Researcher: The surface this binder covers includes an aromatic pocket, the arginine-bearing loops around it and a hydrophobic N-terminal stretch. It belongs to a peptidyl-prolyl cis-trans isomerase from Pseudomonadota.

The target sequence: MINVKKLLSLALSGWLFLSMSAQATEEQATSHHTNAADVTTLEKIDTQVGTGEEADIGKTAKVHYTGWLYDAAAEGHKGRKFDSSYDRGSHFSFLLGAGRVIKGWDQGVMGMKVGGKRTLIIPSSMAYGSQGAGRVIPPNSALVFDVELVGLE

The starting minibinder, 70 residues long: MEISKEEYEKLNPGFPAYLDVYQDPDNPDVYYFVARITLPDGKDYYLIAEKEYIGDNDYELLSAELIEIQ

In silico complex, binder last:
Amino acid sequence: MINVKKLLSLALSGWLFLSMSAQATEEQATSHHTNAADVTTLEKIDTQVGTGEEADIGKTAKVHYTGWLYDAAAEGHKGRKFDSSYDRGSHFSFLLGAGRVIKGWDQGVMGMKVGGKRTLIIPSSMAYGSQGAGRVIPPNSALVFDVELVGLE
Amino acid sequence: MEISKEEYEKLNPGFPAYLDVYQDPDNPDVYYFVARITLPDGKDYYLIAEKEYIGDNDYELLSAELIEIQ
């Protein structure tokens, strides 16, 4: 029997009853609360262009990544680190373009070639928005990820 | 279906794959991490992890469950 709190949480998240449409549009009102509010569009910075197969919709991408909160004053805009696949000692795999990751990843990993490395600077609207995520991702946080495309299937 | 901590660690997708992370209404230190994954059987599942915040961006897994998506 499914735990009532888990059922309630699925209903609150909208994944059980409604697919949550990621809003690609930015908030109309300008936020002035953090330097993260200055990030309004997805930025993709190739630090190494790969030589292998190109990532495209429908392929399973295998990556290593590290994620930080965006901080305009920090080197590389990399504020507090909140996650890394290196810390788990394994690659992360996901079906590209299928909503298995935040929108900034589905769009940001697109077009990478195997062996490539890319920094993604993701506005909150393409990440966790005004809700944030737990105690780790504050509301209206922009994110920075370094992503290495290790393989495609 | 409830899965073990070991099984969860093999599936654990990380933050980019957490599509929602929300607080338990009755326990402010407990959060539910929701991902949507496809298993080798070709079917989609919600992977739901109940975790307790223990400080420094760290969480302790309390339980995990796979729920098949139709």

How do they meet?

Modeller: A binder loop places F15 and P16 in the pocket, while the binder's strands lie against the surrounding surface. All structures and outcomes here are computed; none of these binders has been made or measured.

Researcher: The first trial makes G14->P and P16->M in that loop. What happens?

Modeller: Predicted affinity increases greatly, and this becomes the reference, the design that substitutions build on. G14 only grazes the target, whereas P14 rests against target Y65 and F92. M16 keeps the backbone hydrogen bond with target I102 and reaches target F145. The pose shifts, and binder N12 and P13 gain hydrogen bonds to target R88. A stiffer loop and a fuller pocket may both contribute.

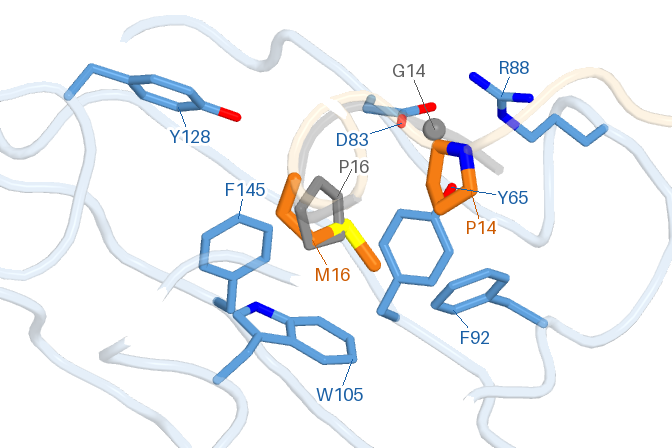
G14->P and P16->M, with old side chains gray, new ones orange and target residues, including Y65, F92 and F145, blue. The close-ups each come from a single predicted structure, whose polar contacts are dashed; the text follows the consensus of the predictions, so the two can differ.

Researcher: What about L19->I and T38->K, in the first and second strands?

Modeller: The pair scores below the reference and is dropped. Either side chain at 19 contacts target V101. K38 trades a hydrogen bond to target R100 for packing that brings two positive charges together, a possible cost.

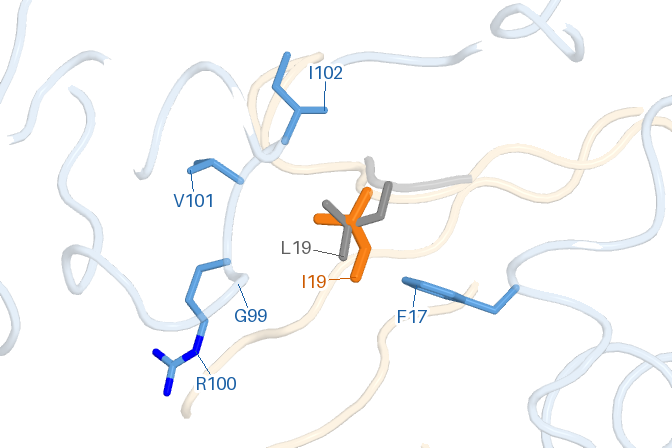
L19->I beside target R100, V101 and I102.

Researcher: And P13->E and A17->Y in the pocket loop, with S63->F in the fourth strand?

Modeller: That ranks far worse, with no reliable pose. In the reference, P13 bonds to target R88 through its backbone, while A17 and S63 only brush the target. Those small residues may have no room to become aromatic.

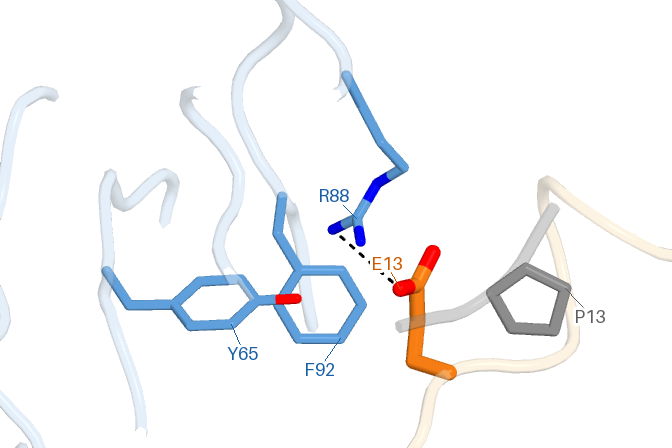
P13->E near target Y65, R88 and F92.

Researcher: How do the loop substitutions E2->M, P14->Y and D26->E fare?

Modeller: Predicted affinity is much lower, and the binder's placement is uncertain. E2 and D26 have no steady contacts, so I suspect the loss of proline's compact fit against target Y65 and F92.

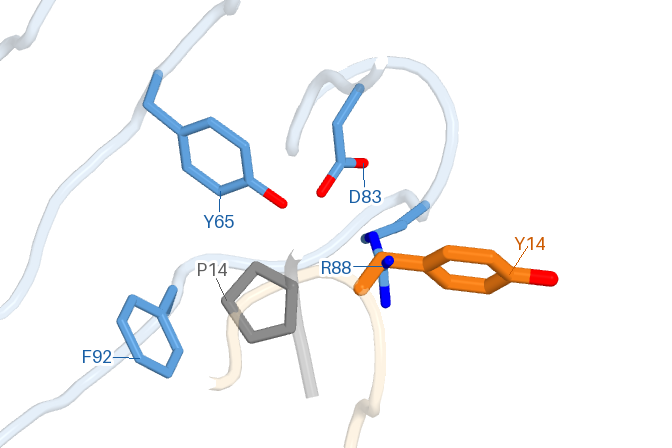
P14->Y, laid onto the reference pose, with target Y65 and F92.

Researcher: What does E2->D with A17->K do?

Modeller: The predicted effect is strongly negative. No dependable pose emerges, but A17 lies near target F92, R100 and V101, where lysine could meet both hydrophobic surface and a like charge.

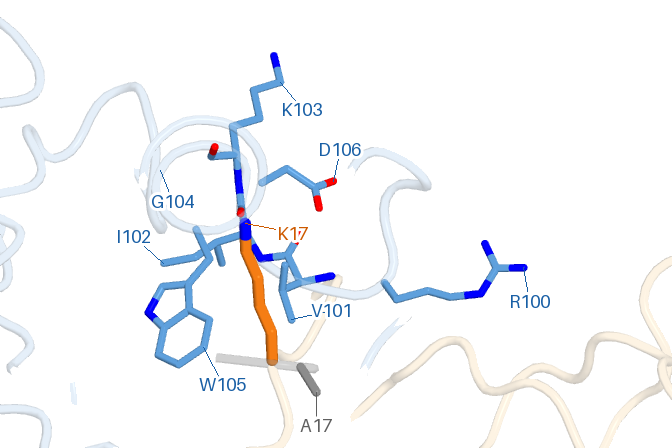
A17->K, overlaid on the reference pose, near target R100, V101 and K103.

Researcher: Suppose we combine L19->Y, D26->E and Y32->F.

Modeller: The variant scores far below the reference, without a settled pose. Tyrosine may be too bulky where L19 meets target V101. Y32, a second-strand residue against target L7, also loses its hydroxyl, so the cause stays open.

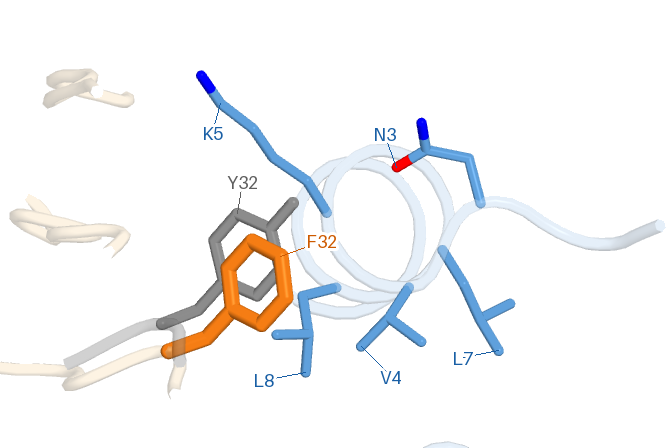
Y32->F near target V4, L7 and L8.

Researcher: And M16->W, Y32->F and S63->V?

Modeller: Predicted affinity decreases sharply, and the new contacts cannot be read reliably. Flexible M16 fits among target Y65, F92, W105 and F145, where a large, rigid indole might clash.

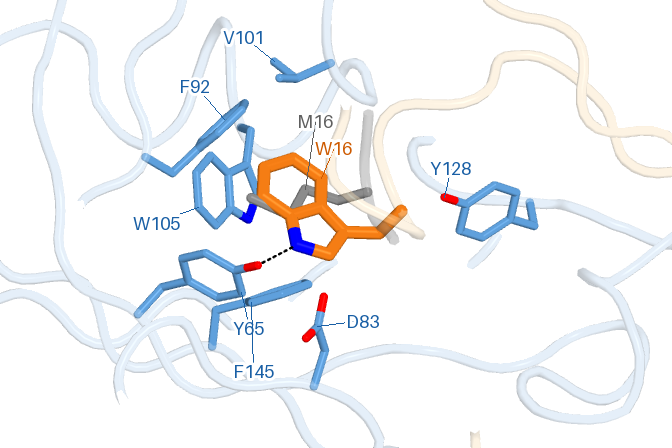
M16->W among target Y65, F92, W105 and F145.

Researcher: What of M16->I, with Y22->V and Y31->I in the first two strands?

Modeller: It ranks much worse. I16 stays in the pocket but loses target Y65. V22 gives up packing against target L16 and a hydrogen bond to the target F17 backbone. I31 merely skims target G134, where tyrosine covers it and bonds to target R135. Each loss could matter.

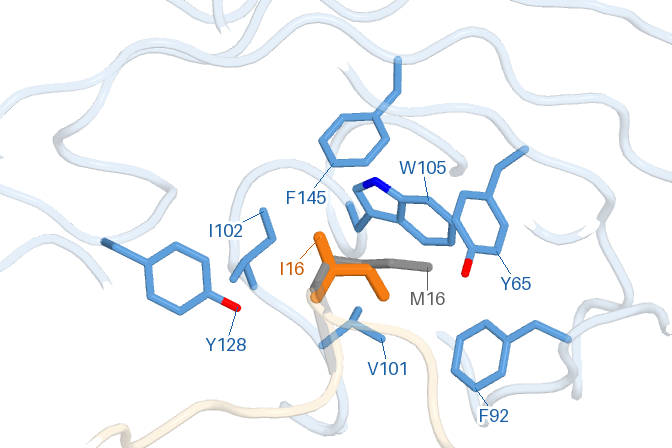
M16->I with target Y65, F92, I102 and W105.

Researcher: Next come P13->G, L19->A and, in another loop, N57->D.

Modeller: Their predicted effect is very negative, leaving no trustworthy pose. Glycine may loosen the pocket loop, alanine offers target V101 less surface, and aspartate puts a charge where N57 touches target V136.

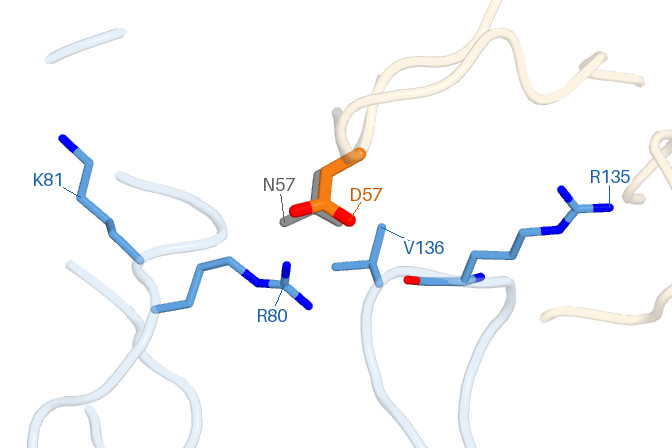
N57->D, placed on the reference pose, near target R80, R135 and V136.

Researcher: How does P14->L with L19->K compare?

Modeller: It scores well below the reference and cannot be placed with confidence. Leucine lacks proline's backbone restraint, and lysine brings charge to the hydrophobic contact with target V101. Either could be responsible.

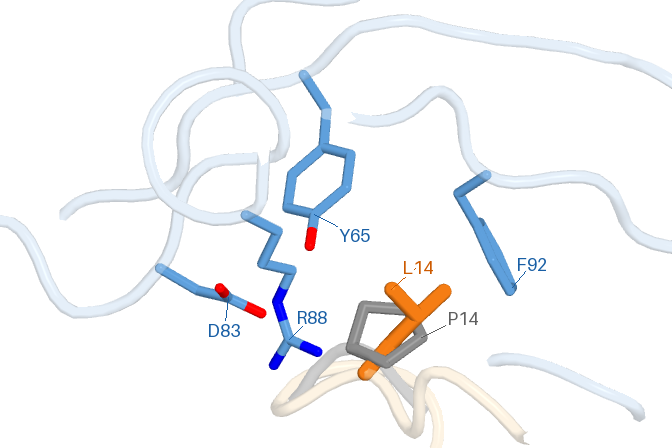
P14->L, laid onto the reference pose, beside target Y65 and F92.

Researcher: And P14->N, with Y53->E in the third strand?

Modeller: Predicted affinity is far lower, and the pose is unresolved. Both substitutions remove rings that probably provide useful packing: P14 against target Y65 and F92, and Y53 against target R135.

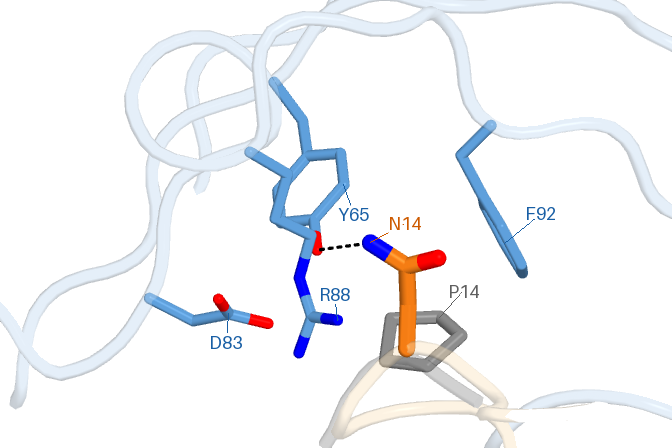
P14->N with target Y65, D83, R88 and F92.

Researcher: What about the strand substitutions L19->A, Y46->R and E65->M?

Modeller: Together they rank far worse. A19 loses target V101 and only grazes target Y128. R46 now brushes target L16 and M65 meets target L7, but these new contacts apparently do not compensate.

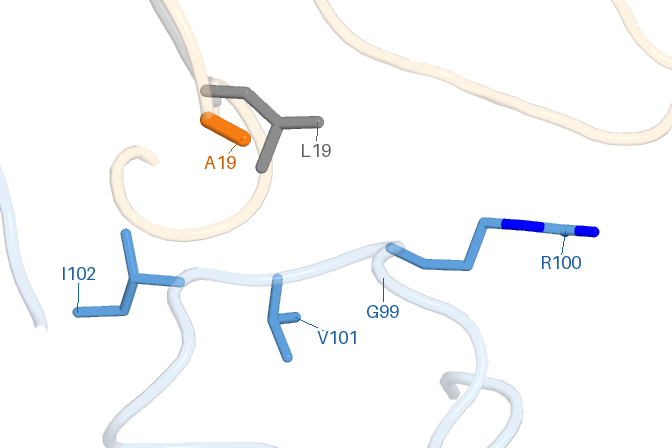
L19->A beside target R100, V101 and I102.

Researcher: Back in the pocket loop, what follows from P13->R and F15->V?

Modeller: A large decrease in predicted affinity, with no clear pose. F15 nestles against target F82, Y128, V136 and I137, a space valine is unlikely to fill. R13 might also repel target R88.

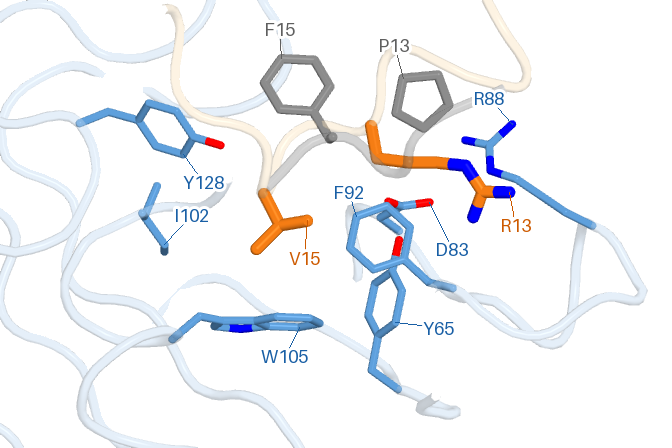
F15->V and P13->R with target D83, R88, W105 and Y128.

Researcher: What happens with P13->L, L19->I and T38->K?

Modeller: Predicted affinity is higher, and all three enter the reference. I19 keeps target V101, and K38 again sits by target R100 despite the like charge. That pair alone ranks worse in the second trial, so P13->L makes the difference in this setting. The contacts do not explain why: L13 keeps the same backbone hydrogen bond to target R88, and binder N12 loses its own backbone bond there.

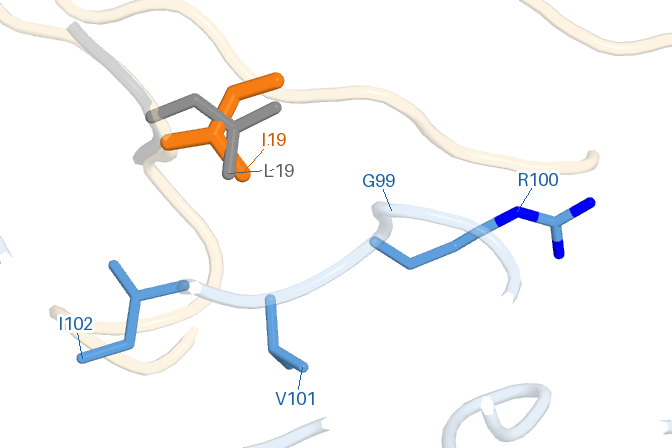
L19->I with target G99, R100, V101 and I102.

Researcher: From there, how about Y31->W and the loop substitution I54->E?

Modeller: This scores above the reference and replaces it. W31 leaves target R135 and lies along target Q131, G132, A133 and G134, where small residues plausibly let a broad ring approach the backbone. Hydrogen bonds to target R135 are lost, but binder V21, F33 and R36 gain packing. Position 54 has no steady contact either way, so tryptophan is the likelier cause, though it is not isolated.

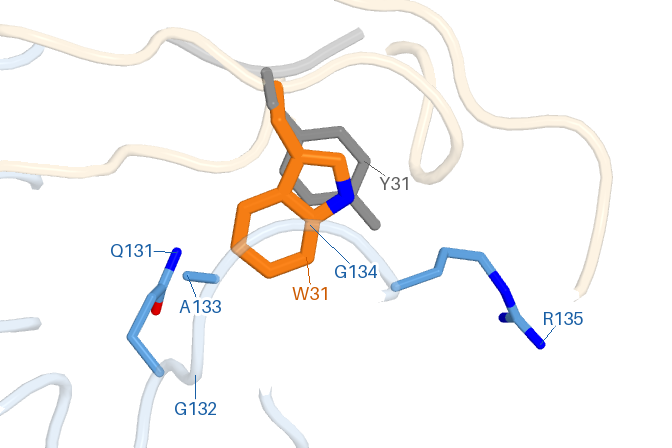
Y31->W along target Q131 through R135.

Researcher: And Y18->F in the pocket loop, with V21->R and E65->L in the strands?

Modeller: The predicted effect is markedly negative. F18 retains the backbone bond to target Y128, R21 adds hydrogen bonds to the backbone of target Y128 and G132, and position 65 moves from target I2 to L7. Burying arginine's charge may cost more than those bonds return, and binder P25 and Y53 also lose some packing.

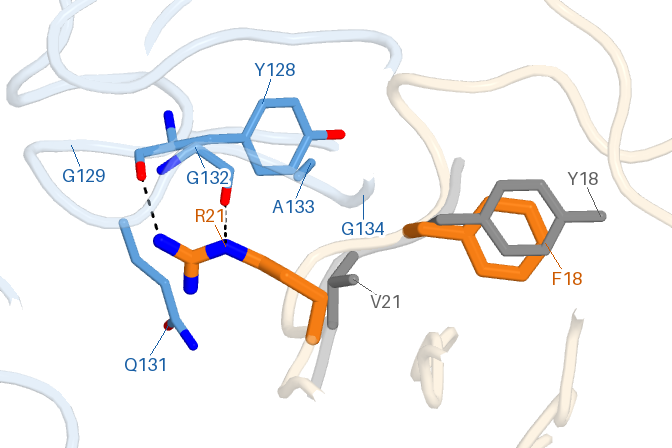
V21->R and Y18->F near target Y128, G132 and A133.

Researcher: What about P14->Q, with D44->Q and Y53->T in the third strand?

Modeller: That ranks much worse and has no convincing pose. It removes the proline against target Y65 and F92, the salt bridge to target R100 and the ring over target G134 to V136. Their shares cannot be separated.

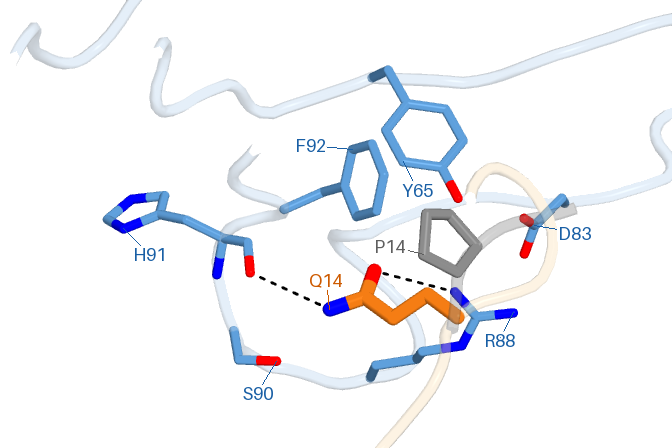
P14->Q near target Y65, R88 and F92.

Researcher: And I19->Q with E65->R?

Modeller: Predicted affinity decreases steeply. Q19 still touches target V101 and adds hydrogen bonds to the backbone of target G99 and R100, while position 65 exchanges target I2 for M1. A polar amide may pay too much to shed water at this hydrophobic site, though R65 could contribute.

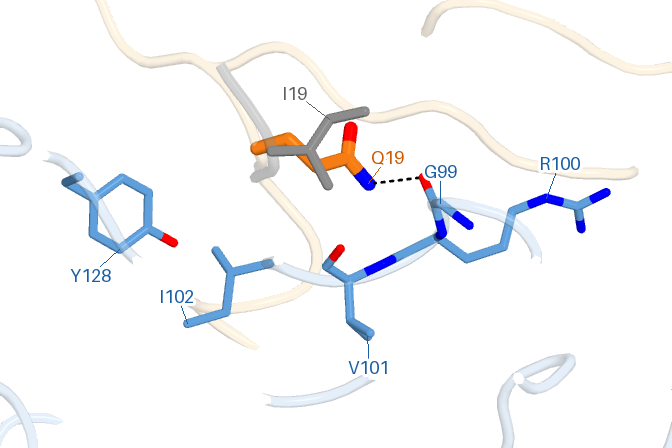
I19->Q beside target G99, R100 and V101.

Researcher: Which design is best overall?

Modeller: The one carrying P13->L, G14->P, P16->M, L19->I, Y31->W, T38->K and I54->E. It ranks far better than the start, with a confidently predicted interface.

Its sequence: MEISKEEYEKLNLPFMAYIDVYQDPDNPDVWYFVARIKLPDGKDYYLIAEKEYEGDNDYELLSAELIEIQ

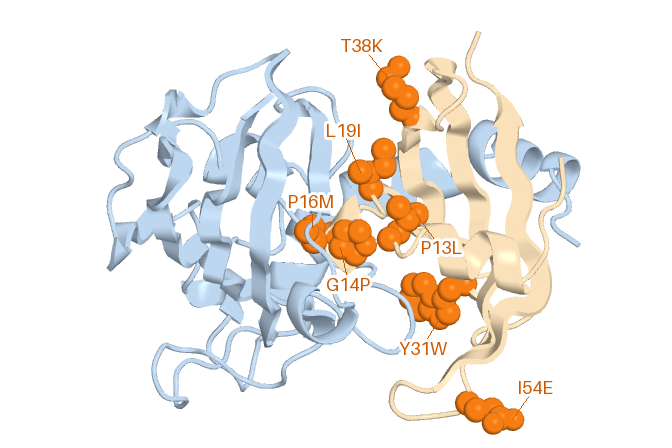
The final complex, with the target pale blue, the binder pale orange and side chains that differ from the start as orange spheres.

Researcher: So what does this target want from a binder?

Modeller: The predictions favor a hydrophobic loop in the aromatic pocket: leucine at 13, proline at 14, phenylalanine at 15 and flexible methionine at 16, with the loop's backbone bonding to target D83, R88, I102 and Y128. Around it they favor leucine or isoleucine at 19 against target V101, a small hydrophobe at 21, and aromatics at 31 and 53 along target Q131 to V136. The best design also keeps its D44 paired with target R100.

They disfavor variants that replace P14, shrink F15, put a bulky or branched residue at 16, or make 19 tiny, aromatic or polar. Those lessons come from combined substitutions, so each is an inference. Extra hydrogen bonds do not rescue the variants that put polar side chains at 19 or 21, where close hydrophobic fit appears to matter more.